Designing a minibinder against a DUF6484 domain-containing protein

The target is a DUF6484 domain-containing protein from Pseudomonadota, and the binder is a minibinder of 74 residues. Each edit below is tried on the best design so far, called the template.

Target sequence: MSRTANKRASRPESEQTTGATLLRPLLNAPTTPIEHAPTAPGVIIGELLAIAHDRRTPLVVYPGQPGTAALAALTVVDLHGAHIGRRVTLMFEGADPAKPIIMGVLQEREDWPLAERPVQVEIDADGERMVIGAQEQMVLRCGKASITLTKAGKVLIQGAYVLSRSTGVNRIKGGSVQLN
Starting binder sequence: SDEEDAEYVGPLIAGLVSEDPKEKEKYKKELKKQSSSFLKALVAYMEARKGYPAYKEAYKYALKVYKEKVKEEQ

A model of the two together, with the target as the first chain:
Amino acid sequence: MSRTANKRASRPESEQTTGATLLRPLLNAPTTPIEHAPTAPGVIIGELLAIAHDRRTPLVVYPGQPGTAALAALTVVDLHGAHIGRRVTLMFEGADPAKPIIMGVLQEREDWPLAERPVQVEIDADGERMVIGAQEQMVLRCGKASITLTKAGKVLIQGAYVLSRSTGVNRIKGGSVQLN
Amino acid sequence: SDEEDAEYVGPLIAGLVSEDPKEKEKYKKELKKQSSSFLKALVAYMEARKGYPAYKEAYKYALKVYKEKVKEEQ
């Protein structure tokens, strides 16, 4: 069966002896090896399907994988919830198709040119608790809103609008409380 | 957006095709709790991705659940 892509560089192979078969111009059903361009080493493109909560284990899927269940993967890059659903580049431990290693997360094409995203920091503590500390000062800031913790023990909450709401007790205690 | 839906949907699909029978049943029950409109969107999302074995397998079950949910609502 001949190739329908008549363009180019597609050609086939030998007629009847060992050797590269050229595609016709031509033309017979081939029984010989098709001439191939040298293959470059490839990577497998898969999808990050989930990150298991227990141990932050990435689960991936890819075309041609063994079985239907998502595969637990190792990763050489940090993975976050926003990466779920994105395509990932995969290599395999010991060439075992059941042991993928995530080598990277493909960036999605939005707008080329100057669409620089802001700096994003994502912290995900797996289970028990997260402790973030600094010796002098910590600041969480978004525009005009901020929360500042100081070494002296001040907690400053500033913003154009501050809401404190709970379905249970909302307790405020101090030596004095000033309102307006 | 489709990306935020993938963050929710991915773990659900992983559970639906899990080799652990307890996990699979957990997520099958979770799937049955969803509205018919969510199930319709989910089925379409999975159908577009049937090139992956996990999505193909999950799609079959999600479609069954969707059809059953629609009958219950009629």

Every structure and every outcome here is computed; none has been measured at the bench.

The site on the target is mostly nonpolar. Leu49, Ala50, Val61, Ala69 and Ile84 offer greasy surface, Gly81 and Ala82 form a small-residue patch, and Glu47 supplies a negative charge. In the starting model, the binder's helix 1 lies along much of this surface. Its Glu7 packs against the target's Gly81 and Ile84 and hydrogen-bonds through its side chain to the backbone of Ala82. Further along, Pro11 meets Ala50, Ile13 and Ala14 meet Leu49, and Val17 meets Thr68 and Ala69. Glu19, in the loop that follows, also touches Ala69. A second group comes from around helix 4: Tyr52 rests against Glu47, Val61, Tyr62 and Pro63, Pro53 against Gln65 and Thr68, and Glu57 against Thr68, while Tyr55 packs on Leu49 and Glu47 and hydrogen-bonds to Glu47.

1. Trial 1 makes the edit E3V near the start of helix 1, swapping a negative charge for a small nonpolar side chain. Glu3 has no steady contact with the target. Can such a position matter? Result: predicted affinity is far higher, and E3V joins the template. Val3 has no steady target contact either, but the pose shifts. The binder's Ala54 now packs on the target's Val61, while Glu7 loses its hydrogen bond to the backbone of Ala82. These contacts do not explain so large a gain.

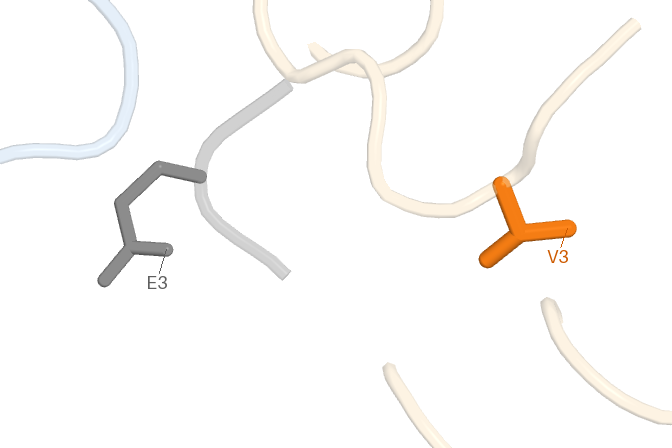
Close-up of E3V, with the old side chain gray, the new one orange and the old binder laid onto the new pose; no target residue is close enough to be drawn. Here and below, any dashes link polar atoms that lie close in one sampled model; only those that persist from model to model count as bonds in the text.

2. Trial 2 makes the edit A54Q in helix 4, where the template's Ala54 packs on the target's Val61. Is there room for a longer, polar side chain? Result: the modelled interface deteriorates severely, so Ala54 stays. The prediction no longer settles on a trustworthy pose, leaving no new contacts to read. A likely reason is size, since glutamine is much bulkier than alanine.

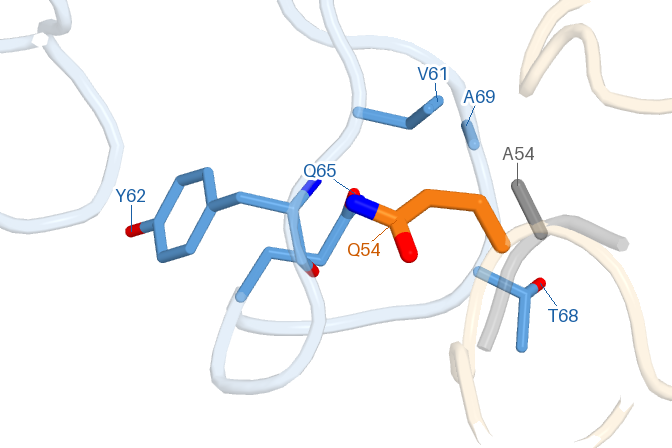
Close-up of A54Q, laid onto the earlier design's pose, with target residues Val61, Tyr62, Gln65, Thr68 and Ala69.

3. Trial 3 makes the edit E7I in helix 1. Glu7 packs on the target's Gly81 and Ile84. Would a fully nonpolar side chain suit this patch better? Result: the predicted effect is negative, and the template keeps Glu7. Ile7 still packs on Ile84 but gives up Gly81, and the neighbouring Ala6 loses its own contact with Ile84. Perhaps this spot, greasy as it looks, favors a side chain with some polarity.

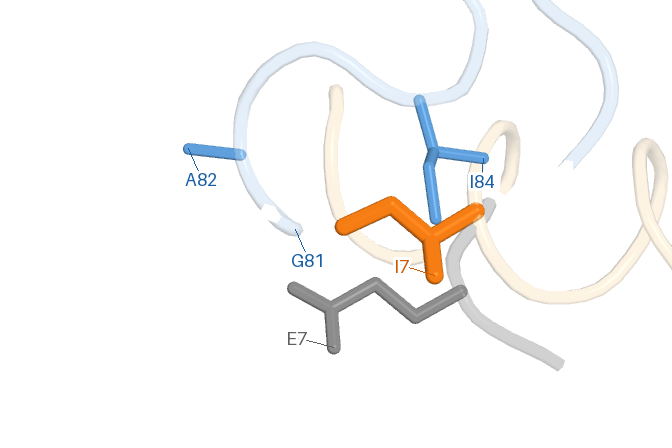
Close-up of E7I, with target residues Gly81, Ala82 and Ile84.

4. Trial 4 makes the edit E7Q at the same position, removing the charge of Glu7 but keeping its length and polarity. Does the charge itself matter? Result: the design ranks about level with the template, which is left unchanged. Gln7 keeps its packing on the target's Gly81 and adds a side-chain hydrogen bond to that residue's backbone, but contact with Ile84 disappears. The gain and the loss may roughly cancel.

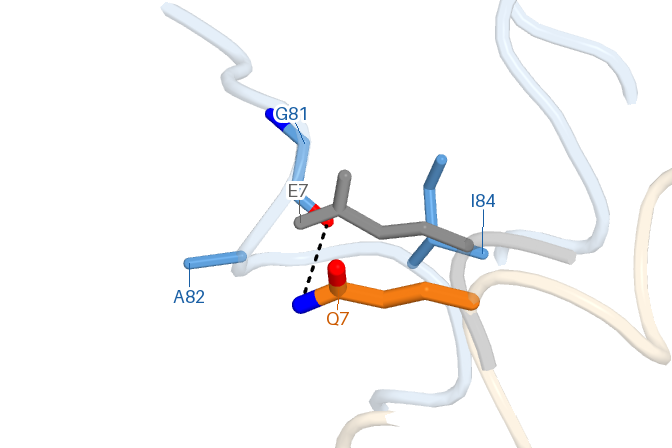
Close-up of E7Q, with target residues Gly81, Ala82 and Ile84.

5. Trial 5 makes the edit A54L, returning to the helix 4 position that faces the target's Val61. Leucine is bulky like glutamine, but nonpolar. Is that the better match? Result: predicted affinity is far lower, and Ala54 stays. Leu54 actually touches more of the target, packing on Leu49, Val61, Ala69 and Ala70, and the binder's Tyr45 gains a hydrogen bond to Glu47. Yet Val17 in helix 1 loses both Thr68 and Ala69. The larger side chain probably crowds the interface, so its own contacts come at a neighbour's expense.

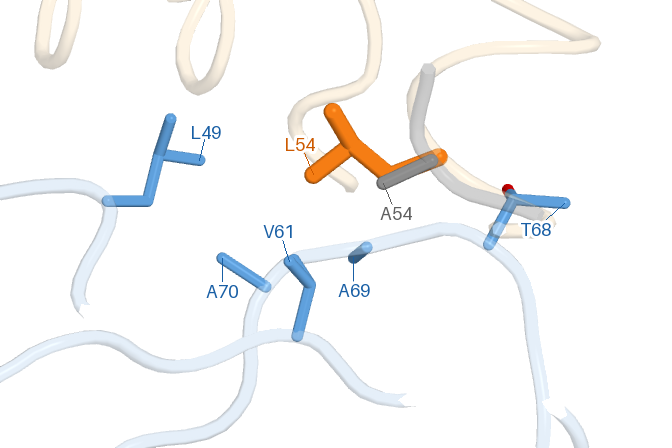
Close-up of A54L, with target residues Leu49, Val61, Thr68, Ala69 and Ala70.

6. Trial 6 makes the edit P11L in helix 1, where Pro11 packs on the target's Ala50. Both side chains are nonpolar, but leucine is larger and more flexible. Does the exchange help? Result: the design ranks higher, and P11L is carried forward with E3V. Leu11 holds the same contact with Ala50. Elsewhere, Val3 now packs on Gly81, while Ala6 lets go of Ile84. Leucine's greater nonpolar surface may help here, though the listed contacts show only a modest rearrangement.

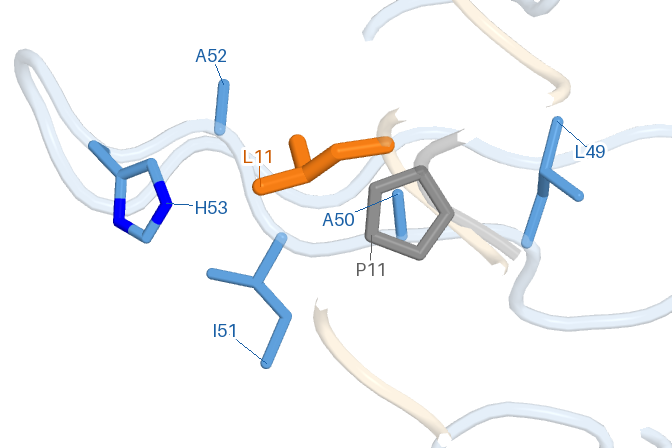
Close-up of P11L, with target residues Leu49, Ala50, Ile51, Ala52 and His53.

7. Trial 7 makes the edit P53V at the start of helix 4. Pro53 packs on the target's Gln65 and Thr68. Can valine, also nonpolar, do the same job? Result: the modelled interaction gets weaker, and Pro53 is retained. Val53 still packs on Thr68 but no longer reaches Gln65. That loss goes along with the poorer prediction, but one missing contact is thin evidence for a cause.

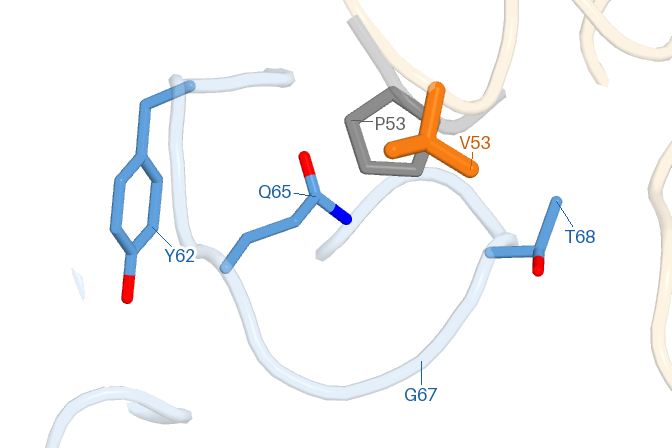
Close-up of P53V, with target residues Tyr62, Gln65, Gly67 and Thr68.

8. Trial 8 makes the edit A14F in helix 1. Ala14 only grazes the target's Leu49 and Leu59. Could a large aromatic ring make fuller use of these two leucines? Result: the predicted effect is strongly negative, so Ala14 remains. No dependable pose emerges, and the contacts of Phe14 cannot be judged. The ring is probably too big for the space that alanine occupies.

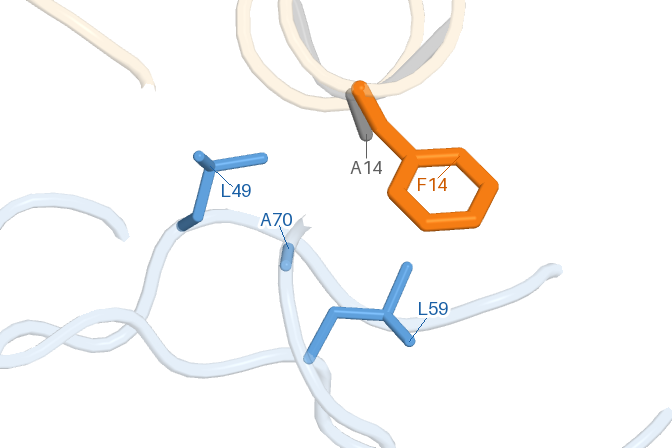
Close-up of A14F, with target residues Leu49, Leu59 and Ala70.

9. Trial 9 makes the edit A54V, a smaller step up in size at the helix 4 position. Ala54 lies lightly against the target's Val61 and Thr68. Will a modest nonpolar addition fit? Result: predicted affinity is essentially unchanged, and the template keeps alanine. Val54 packs on Val61, Thr68 and Ala69. In exchange, Tyr52 loses its contact with Gly46, and Tyr55 no longer packs on Glu47. Valine seems small enough to be accommodated, without a net benefit.

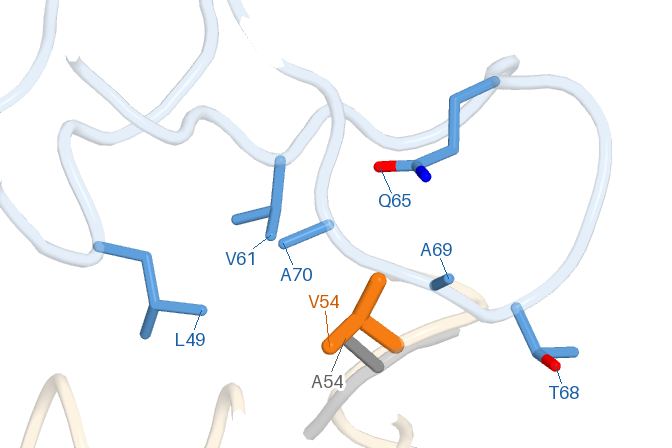
Close-up of A54V, with target residues Leu49, Val61, Gln65, Thr68, Ala69 and Ala70.

10. Trial 10 makes the edit G10Q in helix 1. Gly10, which has no side chain, lies lightly against the target's Leu49 and Ala50. Could a long polar side chain find something extra to hold? Result: the design ranks far lower, and Gly10 is kept. The model gives no reliable placement for the variant. The close approach at this point probably leaves little space for a side chain.

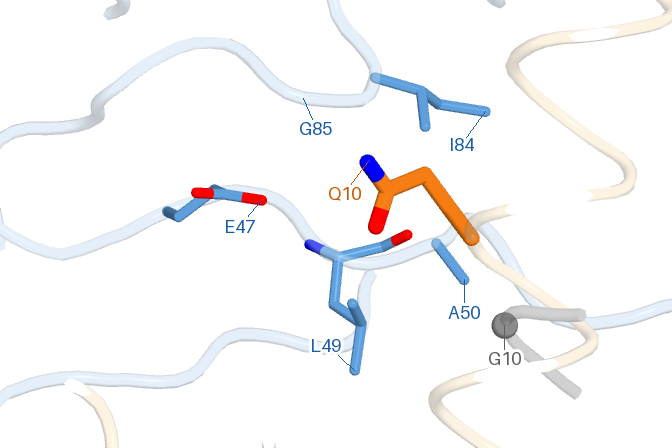
Close-up of G10Q, with target residues Glu47, Leu49, Ala50, Ile84 and Gly85.

11. Trial 11 makes the edit P53T, at the helix 4 position that packs on the target's Gln65 and Thr68. Threonine is close to valine in size but carries a hydroxyl group. Does that change the verdict? Result: the modelled interface is about as good as before, and Pro53 stays in the template. Thr53 keeps Thr68 and loses Gln65, just as Val53 did, so losing Gln65 cannot by itself explain valine's poorer showing. Here the pose also shifts, and the binder's Arg49 comes to pack on Glu47, which may compensate.

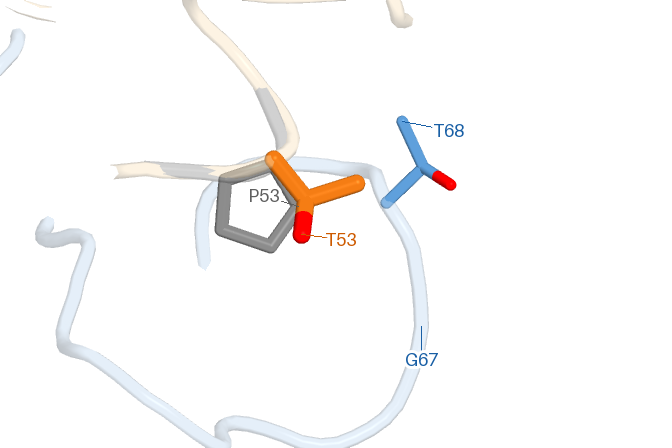
Close-up of P53T, with the old binder laid onto the new pose and target residues Gly67 and Thr68.

12. Trial 12 makes the edit E7N in helix 1, where Glu7 packs on the target's Gly81 and Ile84. Asparagine is polar like glutamine, but shorter. Does the difference in length count? Result: the modelled interaction gets stronger, and E7N enters the template beside E3V and P11L. Asn7 keeps Ile84, loses Gly81 and gains a side-chain hydrogen bond to the backbone of Ile51. Away from the edit, Pro53 now packs on Pro63. A short, uncharged polar group may simply suit this spot.

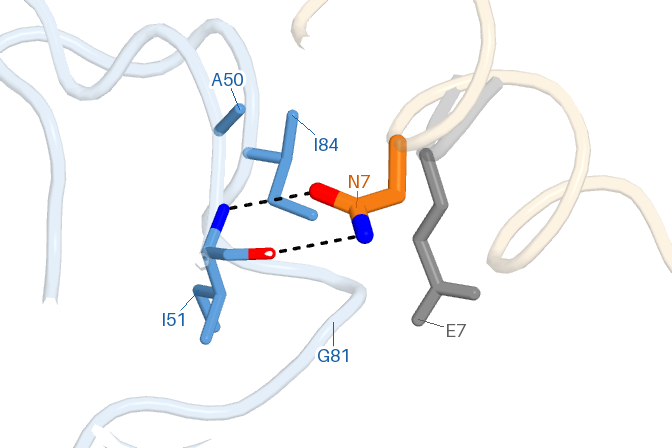
Close-up of E7N, with target residues Ala50, Ile51, Gly81 and Ile84.

13. Trial 13 makes the edit G10N, placing a shorter polar side chain where Gly10 grazes the target's Leu49 and Ala50. Is this one compact enough? Result: predicted affinity drops sharply, and glycine stays. Seen locally, Asn10 looks productive: it packs on Leu49, Ala50 and Ile84, and its side chain hydrogen-bonds to the backbone of Leu49. But Pro53 loses Pro63 and Ala54 loses Val61. The added bulk may push the helix 4 side of the interface out of place.

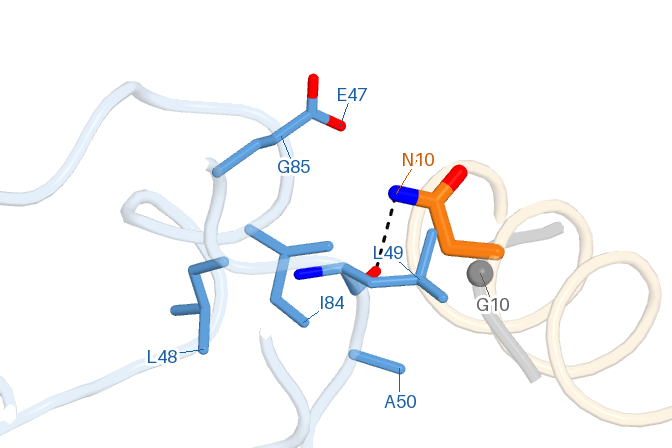
Close-up of G10N, with target residues Glu47, Leu48, Leu49, Ala50, Ile84 and Gly85.

14. Trial 14 makes the edit E19M in the loop after helix 1. Glu19 packs on the target's Ala69, a small nonpolar residue. Would a nonpolar partner be preferable to a charged one? Result: the predicted effect is close to nil, and the template is unchanged. Met19 packs on Ala69 as Glu19 did. With the same single contact on both sides, the position appears tolerant.

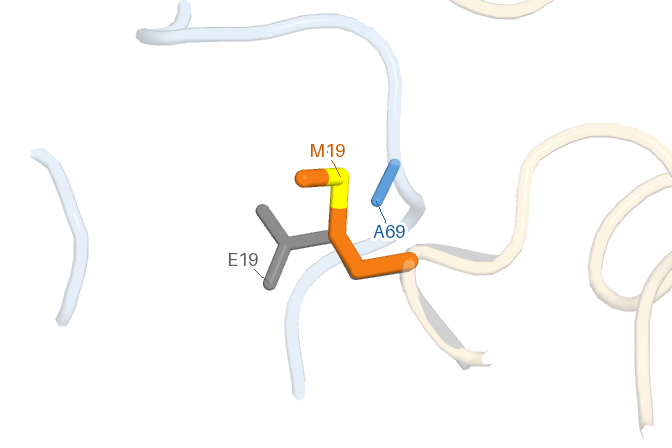
Close-up of E19M, with the old binder laid onto the new pose and target residue Ala69.

15. Trial 15 makes the edit N7V. Asn7 hydrogen-bonds through its side chain to the backbone of the target's Ile51 and packs on Ile84. What happens if only the packing can remain? Result: the design ranks lower, and Asn7 is kept. Val7 still packs on Ile84, and Val3 gains a contact with Ala82, but the hydrogen bond to Ile51 is gone. Valine's side chain cannot form one, which probably contributes to the decline.

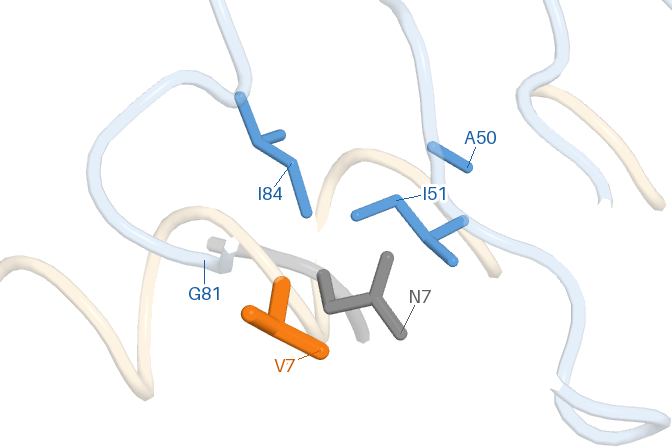
Close-up of N7V, with target residues Ala50, Ile51, Gly81 and Ile84.

16. Trial 16 makes the edit L11D in helix 1. Leu11 packs on the target's Ala50 and His53, and the target's Arg55 is nearby. Could a negative charge do more here than a greasy side chain? Result: the modelled interface deteriorates badly, so Leu11 stays. Asp11 does form a salt bridge with Arg55. The pose shifts, with Arg49 gaining contacts to Glu47 and the backbone of Gly85, and Glu57 a hydrogen bond to Thr68. Against that, Leu11's packing is lost, Val3 leaves Gly81, and Asn7 loses both Ile51 and Ile84. The new polar contacts evidently do not make up for the lost nonpolar packing in the prediction.

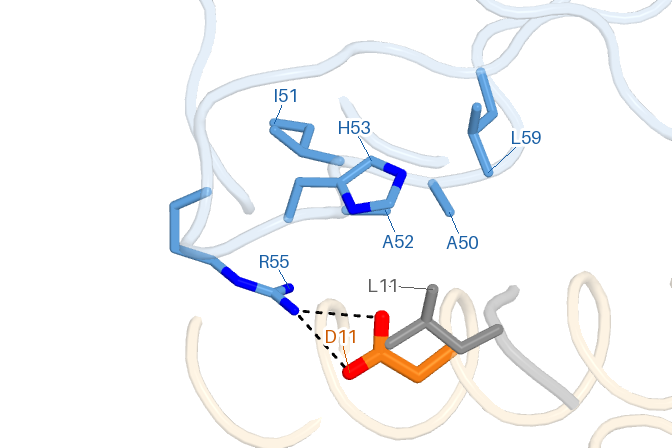
Close-up of L11D, with target residues Ala50, Ile51, Ala52, His53, Arg55 and Leu59.

17. Trial 17 makes the edit Y27S in helix 2, replacing a large aromatic side chain with a small polar one. Tyr27 has no steady contact with the target. Does the interface notice? Result: predicted affinity stays about the same, and Tyr27 is retained. Ser27 makes no steady contact either. Glu19 loses its packing on Ala69, seemingly at little cost.

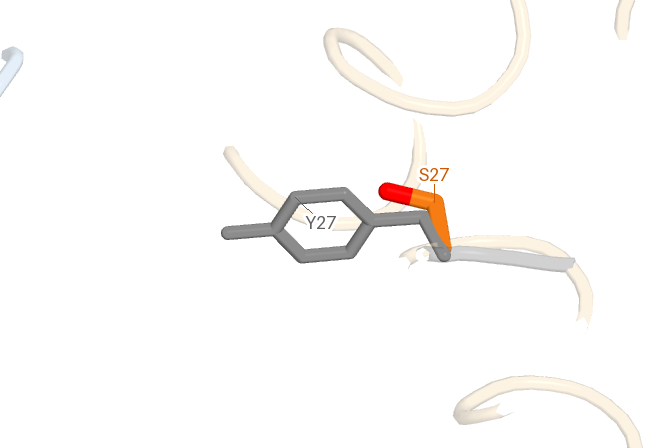
Close-up of Y27S, with the old binder laid onto the new pose; no target residue is close enough to be drawn.

The best design is therefore the template carrying E3V/E7N/P11L, and it ranks far above the starting design in the predictions.

Final binder sequence: SDVEDANYVGLLIAGLVSEDPKEKEKYKKELKKQSSSFLKALVAYMEARKGYPAYKEAYKYALKVYKEKVKEEQ

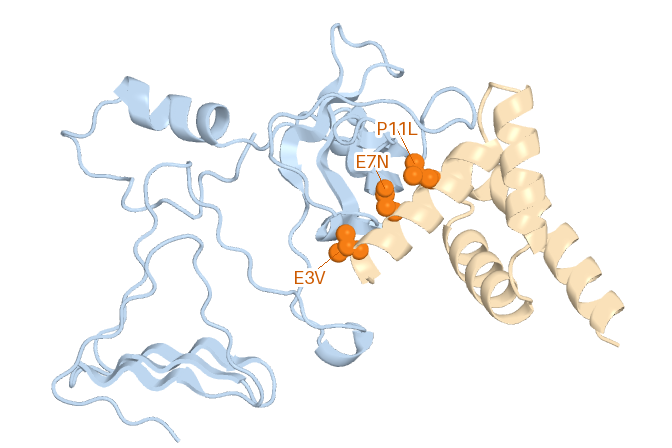
The whole final complex, with the target pale blue, the binder pale orange and the side chains that differ from the start shown as orange spheres.

What does this target want from a binder? The predictions favor a helix 1 that lies close to the surface and is nonpolar where it meets Ala50. At position 11, leucine does better than proline, and aspartate does far worse despite its salt bridge. Position 7 is different: asparagine ranks best, glutamate and glutamine are about equal, and isoleucine and valine fall behind, which points to a short polar side chain beside Ile51 and Ile84.

Small residues are just as important. Gly10 tolerates neither glutamine nor asparagine, and Ala14 does not tolerate phenylalanine. At position 54, alanine and valine are about equal, while leucine and glutamine are much worse. The thing to avoid is bulk at these tight points, even when it brings contacts of its own.

At position 53, proline and threonine serve equally well and valine less so, for reasons the contacts leave open. Positions 19 and 27 accept the one change tried at each. Valine at position 3 brings a large predicted gain, but with only one replacement tested and no clear contact to explain it, it is a weak basis for a general rule.

Other contacts in the final model were never tested by an edit. Tyr52 packs on Glu47, Val61, Tyr62 and Pro63, and Tyr55 on Leu49 and Val61. Tyr45 and Tyr55 hydrogen-bond to Glu47, and Arg49 forms a salt bridge with it. Ile13 and Val17 add nonpolar packing on Leu49, Thr68 and Ala69. These are sensible features to preserve, though their individual importance remains unknown.